# Nanobody side chains against UPF0102 protein AA931_03390

The target is UPF0102 protein AA931_03390, from Bacillota: MSKGAYYEEAACQYLTARGLVLLERNYRTQGGEIDLVMRDGATLVFVEVKFRSTLTYGHPLEAVSPVKQRRLKRTALFYLAQTNCCYDAVRFDVLGITKMGQTMKFLWVKGAFE

The starting nanobody, numbered sequentially along its chain: EVQLVESGGGLVQAGESLRLSCAASGSISSFMAIGWYRQPPGKQREGVAAIIAIGLTNYAESVKGRFAISKANAKNTVYLQMNSLRPEDTAVYYCKVIKILDGYWGQGTQVTVSS

Structure prediction before any mutation:
């Protein structure tokens, strides 16, 4: 079991408990992957899940690089092409997860980049 | 901000065609998606057709093969060609732009298809 799959499941549970609806996990194209595709009301939300070591706990989340932003946006466009759902907007979120012993700490950044 | 103005609606008989236009006040090349939605009488708004920024198109199943979406970037205009119209296509048609963290609706244009 990859560490990424474990933390992506934790991210999904955290976000669904807070009102988001899961649409798809690990959406892939030739040019990229989106960890979670979710819905927040009429907004389509693409989530990047980041596992953080305890050494970085308390620091701000690292910004998603411009190269990664372009890749995520392009991948999101392919998702939009396959869906007939009516959305008002799209949003890119980042969810940072730090494991602290037996607990997890979450930092959720809504609209992390445009 | 982007303003959207729809035109081309009207009253037609079943089987006829109609072409809708949506003129945007700014460049449409930077949108995530631009397309058409409709609200039939007494029903919720539903998606009809969209152009995604990478050039792909999406259609509602009920309009595939009858409707065609296109755009003219130089004119900042999106078109919906509606062929073989049916009474069930009667609705207010809205142009919609989807952007990151934002989106814009037009005011709508009425299409009425009589049998």
């Amino acid at each position: 079991m990859s560490k990424g799959a474990y933390y992506e499941e934790a991210a999904c549970q955290y976000l669904t408990a807070r009102g988001l609806v899961l649409l798809e996990r690990n959406y892939r194209t030739q040019g990229g992957e989106i960890d979670l595709v979710m819905r927040d009301g009429a907004t389509l939300v693409f989530v990047e899940v980041k596992f953080r070591s305890t050494l970085t706990y308390g620091h701000p989340l690292e910004a998603v690089s411009p190269v990664k932003q372009r890749r995520l946006k392009r991948t999101a466009l392919f998702y939009l092409a396959q869906t007939n759902c009516c959305y008002d907007a799209v949003r890119f979120d980042v969810l940072g997860i730090t494991k602290m012993g037996q607990t997890m700490k979450f930092l959720w950044v809504k609209g992390a980049f445009e | 901000e982007v303003q959207l103005v729809e035109s081309g609606g009207g009253l037609v008989q079943a089987g006829e065609s109609l072409r809708l236009s949506c003129a945007a006040s700014g460049s449409i090349s930077s949108f995530m998606a631009i397309g058409w939605y409709r609200q039939p009488p007494g029903k919720q708004r539903e998606g009809v057709a969209a152009i995604i920024a990478i050039g792909l198109t999406n259609y509602a199943e009920s309009v595939k093969g009858r409707f065609a979406i296109s755009k003219a970037n130089a004119k900042n205009t999106v078109y919906l060609q509606m062929n073989s119209l049916r009474p069930e296509d009667t609705a207010v048609y809205y142009c919609k732009v989807i952007k990151i963290l934002d989106g814009y609706w037009g005011q709508g244009t009425q299409v009425t298809v009589s049998s």

All structures and binding effects here are computed predictions, which only experiments could confirm.

## CDR2 and the target helix

What happens when the binder takes N58H in CDR2 and I98M in CDR3? The mutant is a poorer predicted binder. N58 hydrogen-bonds to target N84 and the backbone of L80, A81 and T83, whereas histidine only rests against N84. Methionine reaches beyond target A89 to L80, Y87 and V90, but binder K99 loses its backbone bond to V90. Wider packing apparently cannot repay the missing bonds.

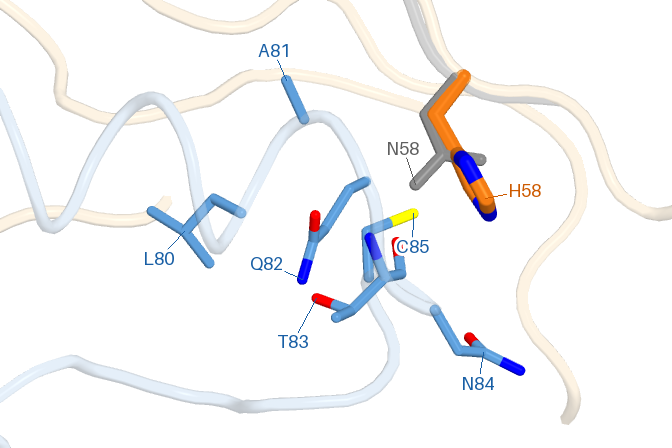
N58H near target L80, A81 and N84, with the old side chain gray, the new orange and the target blue. Dashes in these pictures mark polar contacts in a single prediction; the text counts only contacts that most of the models share.

What about A53L with I54S, neighbors in CDR2? This is a large predicted loss. Both original residues touch L77 on the target helix, and I54 also meets F78. The mutant cannot be placed reliably, so crowding by leucine and lost hydrophobic cover with serine are only possibilities.

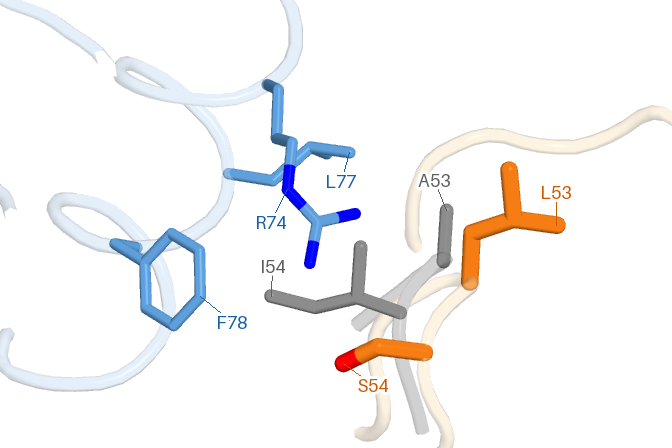
A53L and I54S overlaid on the earlier pose, near target R74, L77 and F78.

Does Y59V, further along CDR2, matter? Predicted binding is about the same. Tyrosine only grazes target N84 and valine makes no lasting contact, so the ring seems to contribute little.

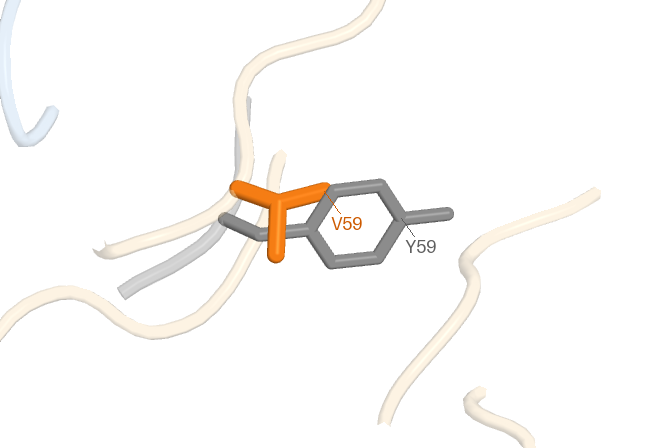
The Y59V swap in the binder.

## The target strand and the helix beside it

What does removing a CDR3 side chain with K99G do? It brings a predicted gain, and this mutant replaces the start as the template, the best design so far, on which new swaps are made. Both residues bond backbone to backbone with V90 on the target strand, which needs no side chain. Binder N58 loses its bond to target L80, so the contacts leave the gain unexplained.

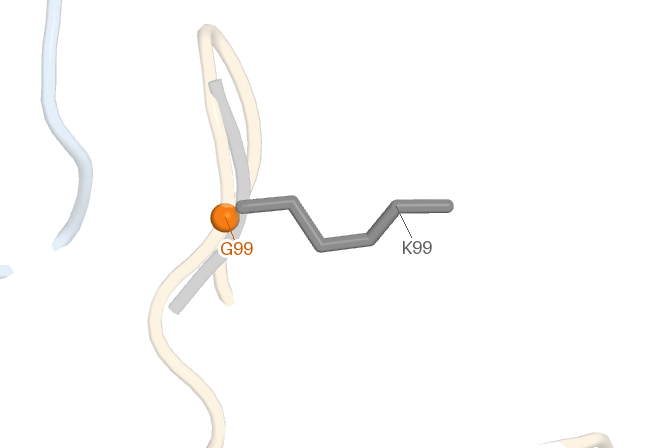
The K99G swap in the binder.

How does the template respond to I52V in CDR2 plus I100T in CDR3? The mutant underperforms badly in silico. Valine keeps target L80 and A81 but loses L77, while threonine keeps F92 and E114 but loses K73 and V90. Hydrogen bonds rearrange elsewhere, and binder K96 loses its salt bridge to target D88. Thinner hydrophobic packing is a plausible cause, though neither swap is isolated.

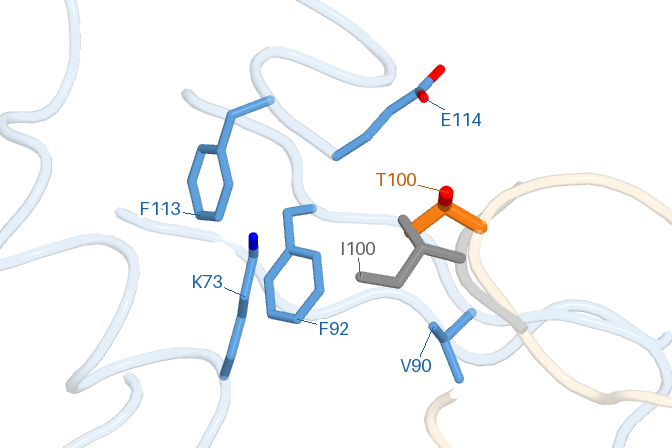
I100T with target K73, V90, F92 and E114.

Is a hydroxyl added by A53S in CDR2 noticed? The prediction hardly moves. Alanine sits against target L77, serine merely brushes it, and binder N58 loses its bond to target N84. Either small residue seems acceptable, and the template keeps alanine.

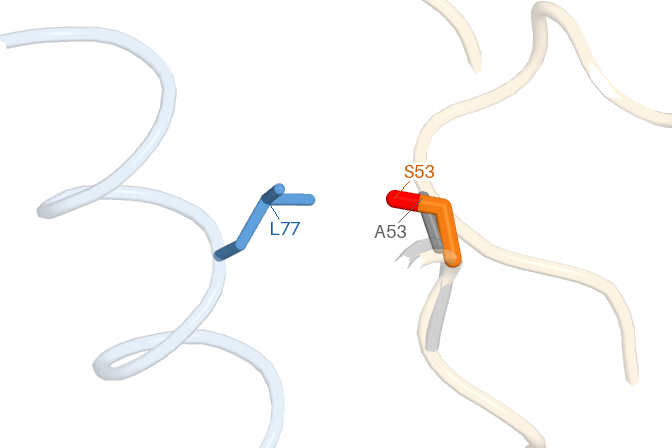
A53S beside target L77.

Suppose CDR3 takes two polar residues, I98H and G103N? The result is a far poorer predicted binder, with no dependable placement on the target. In the template, I98 lies against target A89, and G103 skims D88 and A89. Histidine may suit that nonpolar contact badly, or asparagine may disturb the loop.

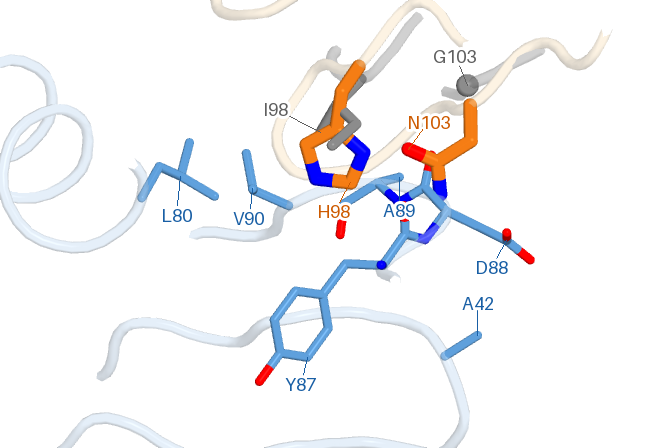
I98H and G103N overlaid on the template's pose, near target D88 and A89.

How do two CDR3 tyrosines, K96Y and L101Y, fare? They produce a predicted loss. Y101 keeps leucine's contacts with target V90, R91 and E114, adding packing and a backbone hydrogen bond at G111. Y96, however, gives up lysine's salt bridge, hydrogen bond and packing with target D88, and binder W105 also lets go of D88. Abandoning that acid probably outweighs the new contacts.

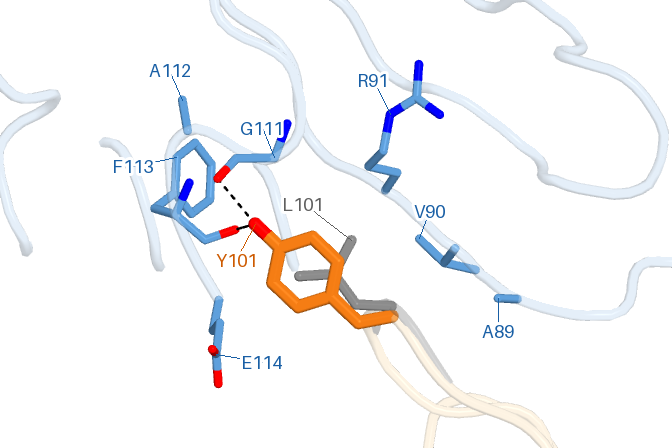
L101Y with target R91, G111 and E114.

What if I98D alone puts an acid in CDR3? The mutant falls far behind in silico and has no trustworthy bound arrangement. Isoleucine's contact with target A89 lies right beside D88, so aspartate likely brings both like-charge repulsion and the cost of burying a charge.

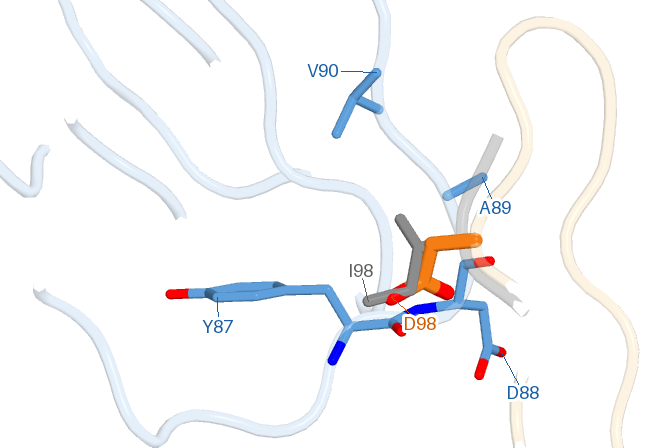
I98D overlaid on the template's pose, near target Y87 through V90.

And aromatic rings along CDR3, with G99Y and L101F? This is a poorer predicted binder. Phenylalanine retains leucine's contacts and adds target G111. Tyrosine only grazes target A89 and V90, losing glycine's backbone bond to V90, and binder N58 loses its bond to target N84. A ring at 99 may disrupt pairing with the strand.

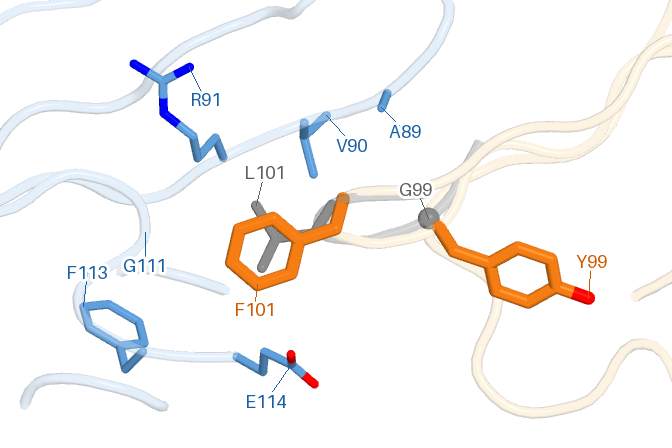
G99Y and L101F near target V90, R91, G111 and E114.

## Around target D88 and E114

What comes of pairing I52V in CDR2 with L101K in CDR3? The mutant outperforms the template in silico, and both swaps are carried forward. Lysine keeps the backbone bond to target V90, leaves R91, and gains a hydrogen bond to the G111 backbone and a salt bridge with E114. Valine again loses target L77. Binder Y37 gains a bond to the target C85 backbone, while binder N58 and W105 lose theirs to N84 and D88. The new charge pair is a plausible source of the gain, though the swaps are not separated.

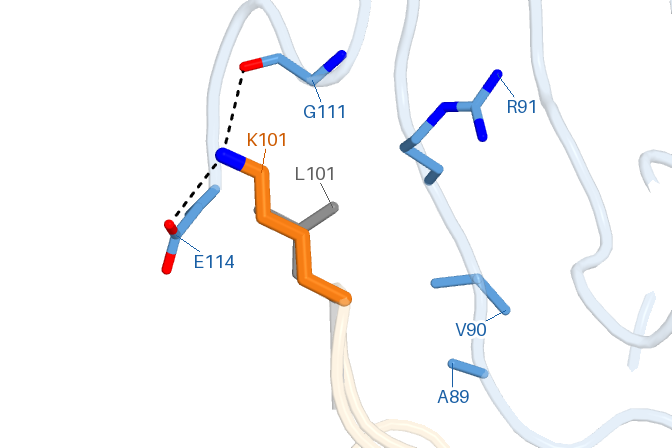
L101K with target V90, R91, G111 and E114.

How does arginine compare with lysine in CDR3, through K96R and K101R? It gives a predicted loss. The arginines make the same kinds of contact as the lysines, including the salt bridges to target D88 and E114, so the contacts offer no explanation.

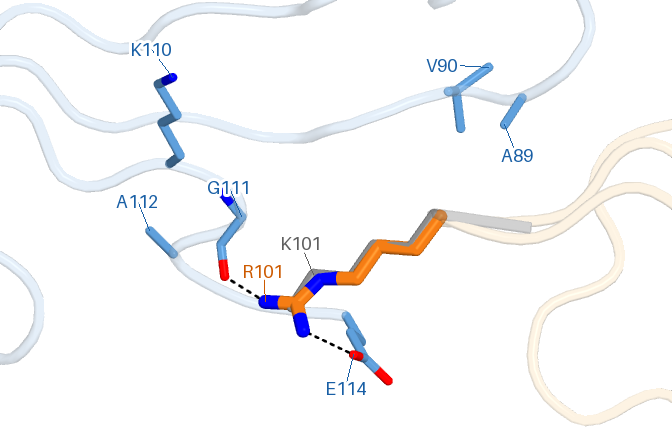
K101R with target V90, G111 and E114.

What follows from D102R and G103F, late in CDR3? This is a better predicted binder and becomes the template. The old residues scarcely reach target D88 and A89. Now arginine forms a salt bridge with target E114 and phenylalanine leans on D88, although binder K96 loses its bond to the D88 backbone. Trading an acid for a base near two target acids may help, as may the ring's added surface.

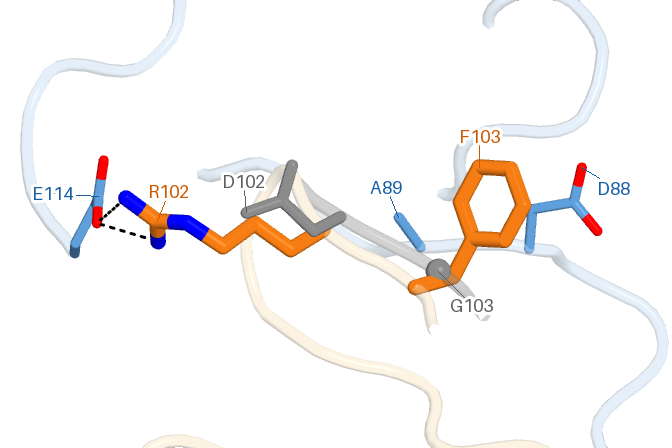
D102R and G103F with target D88, A89 and E114.

What of another positive charge in CDR3, from I98R? The predicted loss is large, and no convincing complex emerges. In this template I98 nestles against target C85, D88 and A89. Despite the nearby acid, the site appears to want a compact hydrophobic side chain.

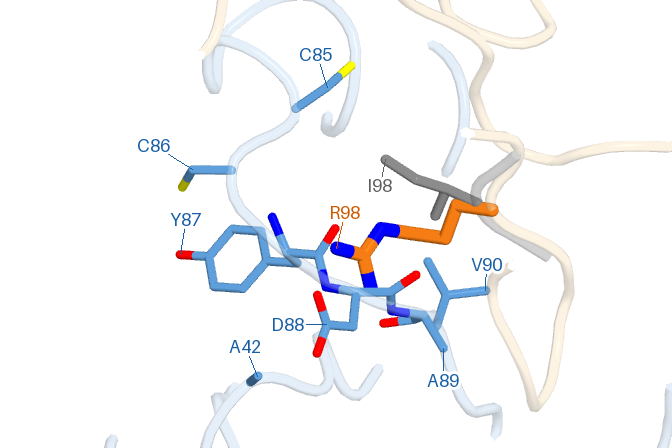
I98R overlaid on the template's pose, near target C85, D88 and A89.

Does V97P, next door, make a difference? It makes a far poorer predicted binder. Neither residue does more than brush target D88, but binder I98 loses D88, I100 loses target K73, and K101 loses its backbone bond to target V90. Some contacts appear elsewhere, yet proline, with its constrained backbone and missing amide hydrogen, probably distorts CDR3.

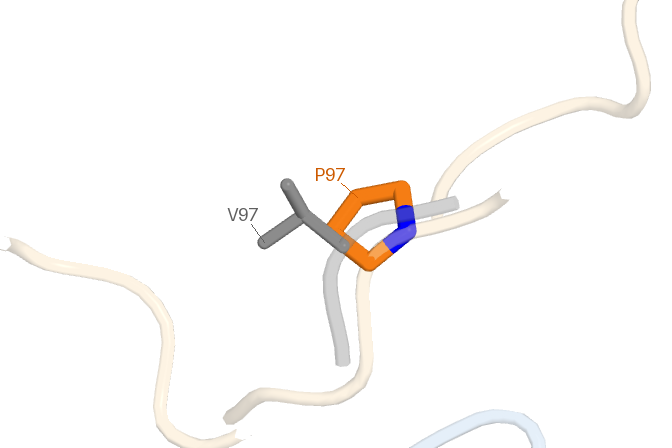
The V97P swap in the binder.

## Across CDR2 and CDR3

Where do N58W in CDR2 and F103D in CDR3 lead? They lead to a large predicted loss, with the binder's position left uncertain. In the template, N58 touches target N84 and F103 covers D88. Tryptophan may be too bulky, and aspartate may be repelled by D88.

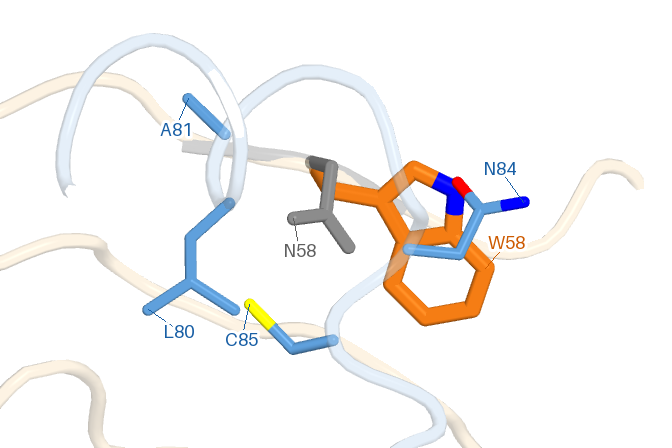
N58W overlaid on the template's pose, near target L80, A81, N84 and C85.

How about L56F in CDR2 with R102L in CDR3? The mutant underperforms in silico. Phenylalanine meets target F78 and A81 just as leucine does, and binder V52 picks up target L77. L102 cannot form arginine's salt bridge to target E114, which seems the likelier cost.

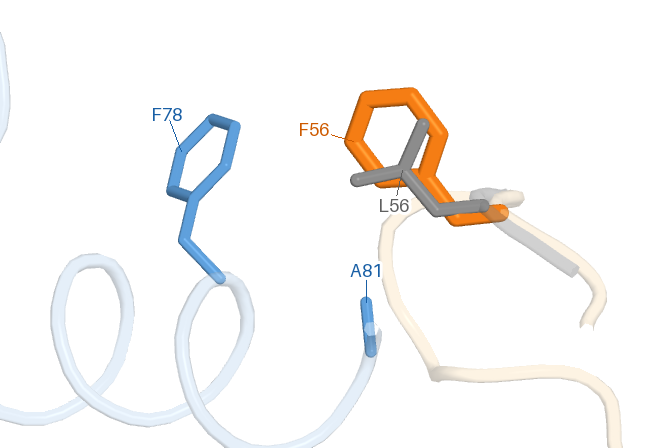
L56F against target F78 and A81.

What if CDR3 takes I98M together with R102D? The result is a predicted loss. Methionine trades target C85 for L80 and Y87, while aspartate forfeits the E114 salt bridge. Binder V52, N58 and K96 regain contacts, apparently without compensating. Both mutants that replace R102 fall behind, which suggests the bridge matters, although each carries a second swap.

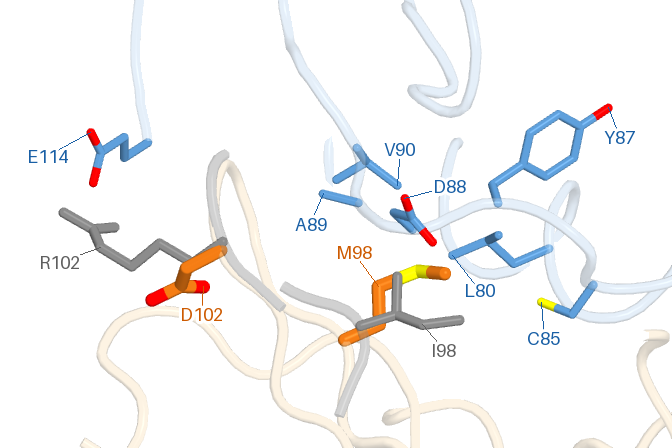
I98M and R102D near target L80, C85, Y87, D88 and E114.

What happens when N58I in CDR2 accompanies I98R in CDR3? The mutant is a far poorer predicted binder. N58's contact with target N84 and I98's with C85, D88 and A89 give way to no credible bound structure. I98R does similar damage alone, so little can be concluded about N58I.

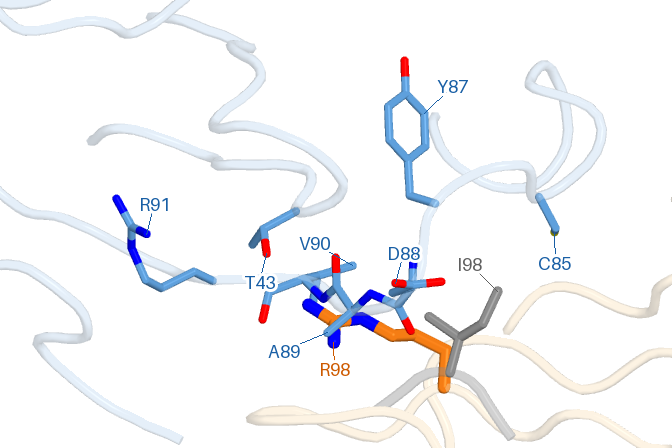
I98R overlaid on the template's pose, near target C85, D88, A89 and R91.

## The whole interface

The best design carries I52V, K99G, L101K, D102R and G103F. It is a far better predicted binder than the start, with a confidently modelled interface.

Its sequence is: EVQLVESGGGLVQAGESLRLSCAASGSISSFMAIGWYRQPPGKQREGVAAIVAIGLTNYAESVKGRFAISKANAKNTVYLQMNSLRPEDTAVYYCKVIGIKRFYWGQGTQVTVSS

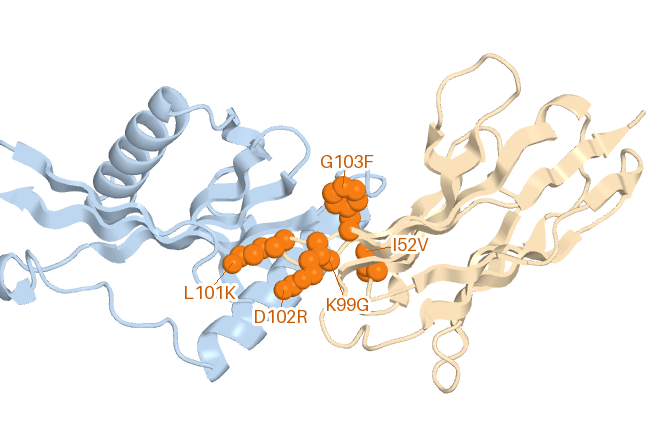
The final complex, with the target pale blue, the binder pale orange and side chains that differ from the start as orange spheres.

So what does this target want? The predictions favor hydrophobic cover for its helix residues L77, F78, L80 and A81, supplied by binder M32, V52, I54 and L56, with a small residue at 53 and asparagine kept at 58. Along the target strand they favor isoleucine at binder positions 98 and 100, glycine at 99, and backbone bonds from 99 and 101 to target V90. Around the target's acids they favor binder K96 and F103 at D88, and binder K101 and R102 at E114.

They argue most directly against either charge at binder position 98 and proline at 97. Paired swaps also cast doubt on small polar residues at 54 and 100, rings at 58, 96 and 99, acids at 102 and 103, and arginine replacing both lysines at 96 and 101. Positive charge appears to help where it reaches a target acid while leaving the hydrophobic packing and backbone pairing intact.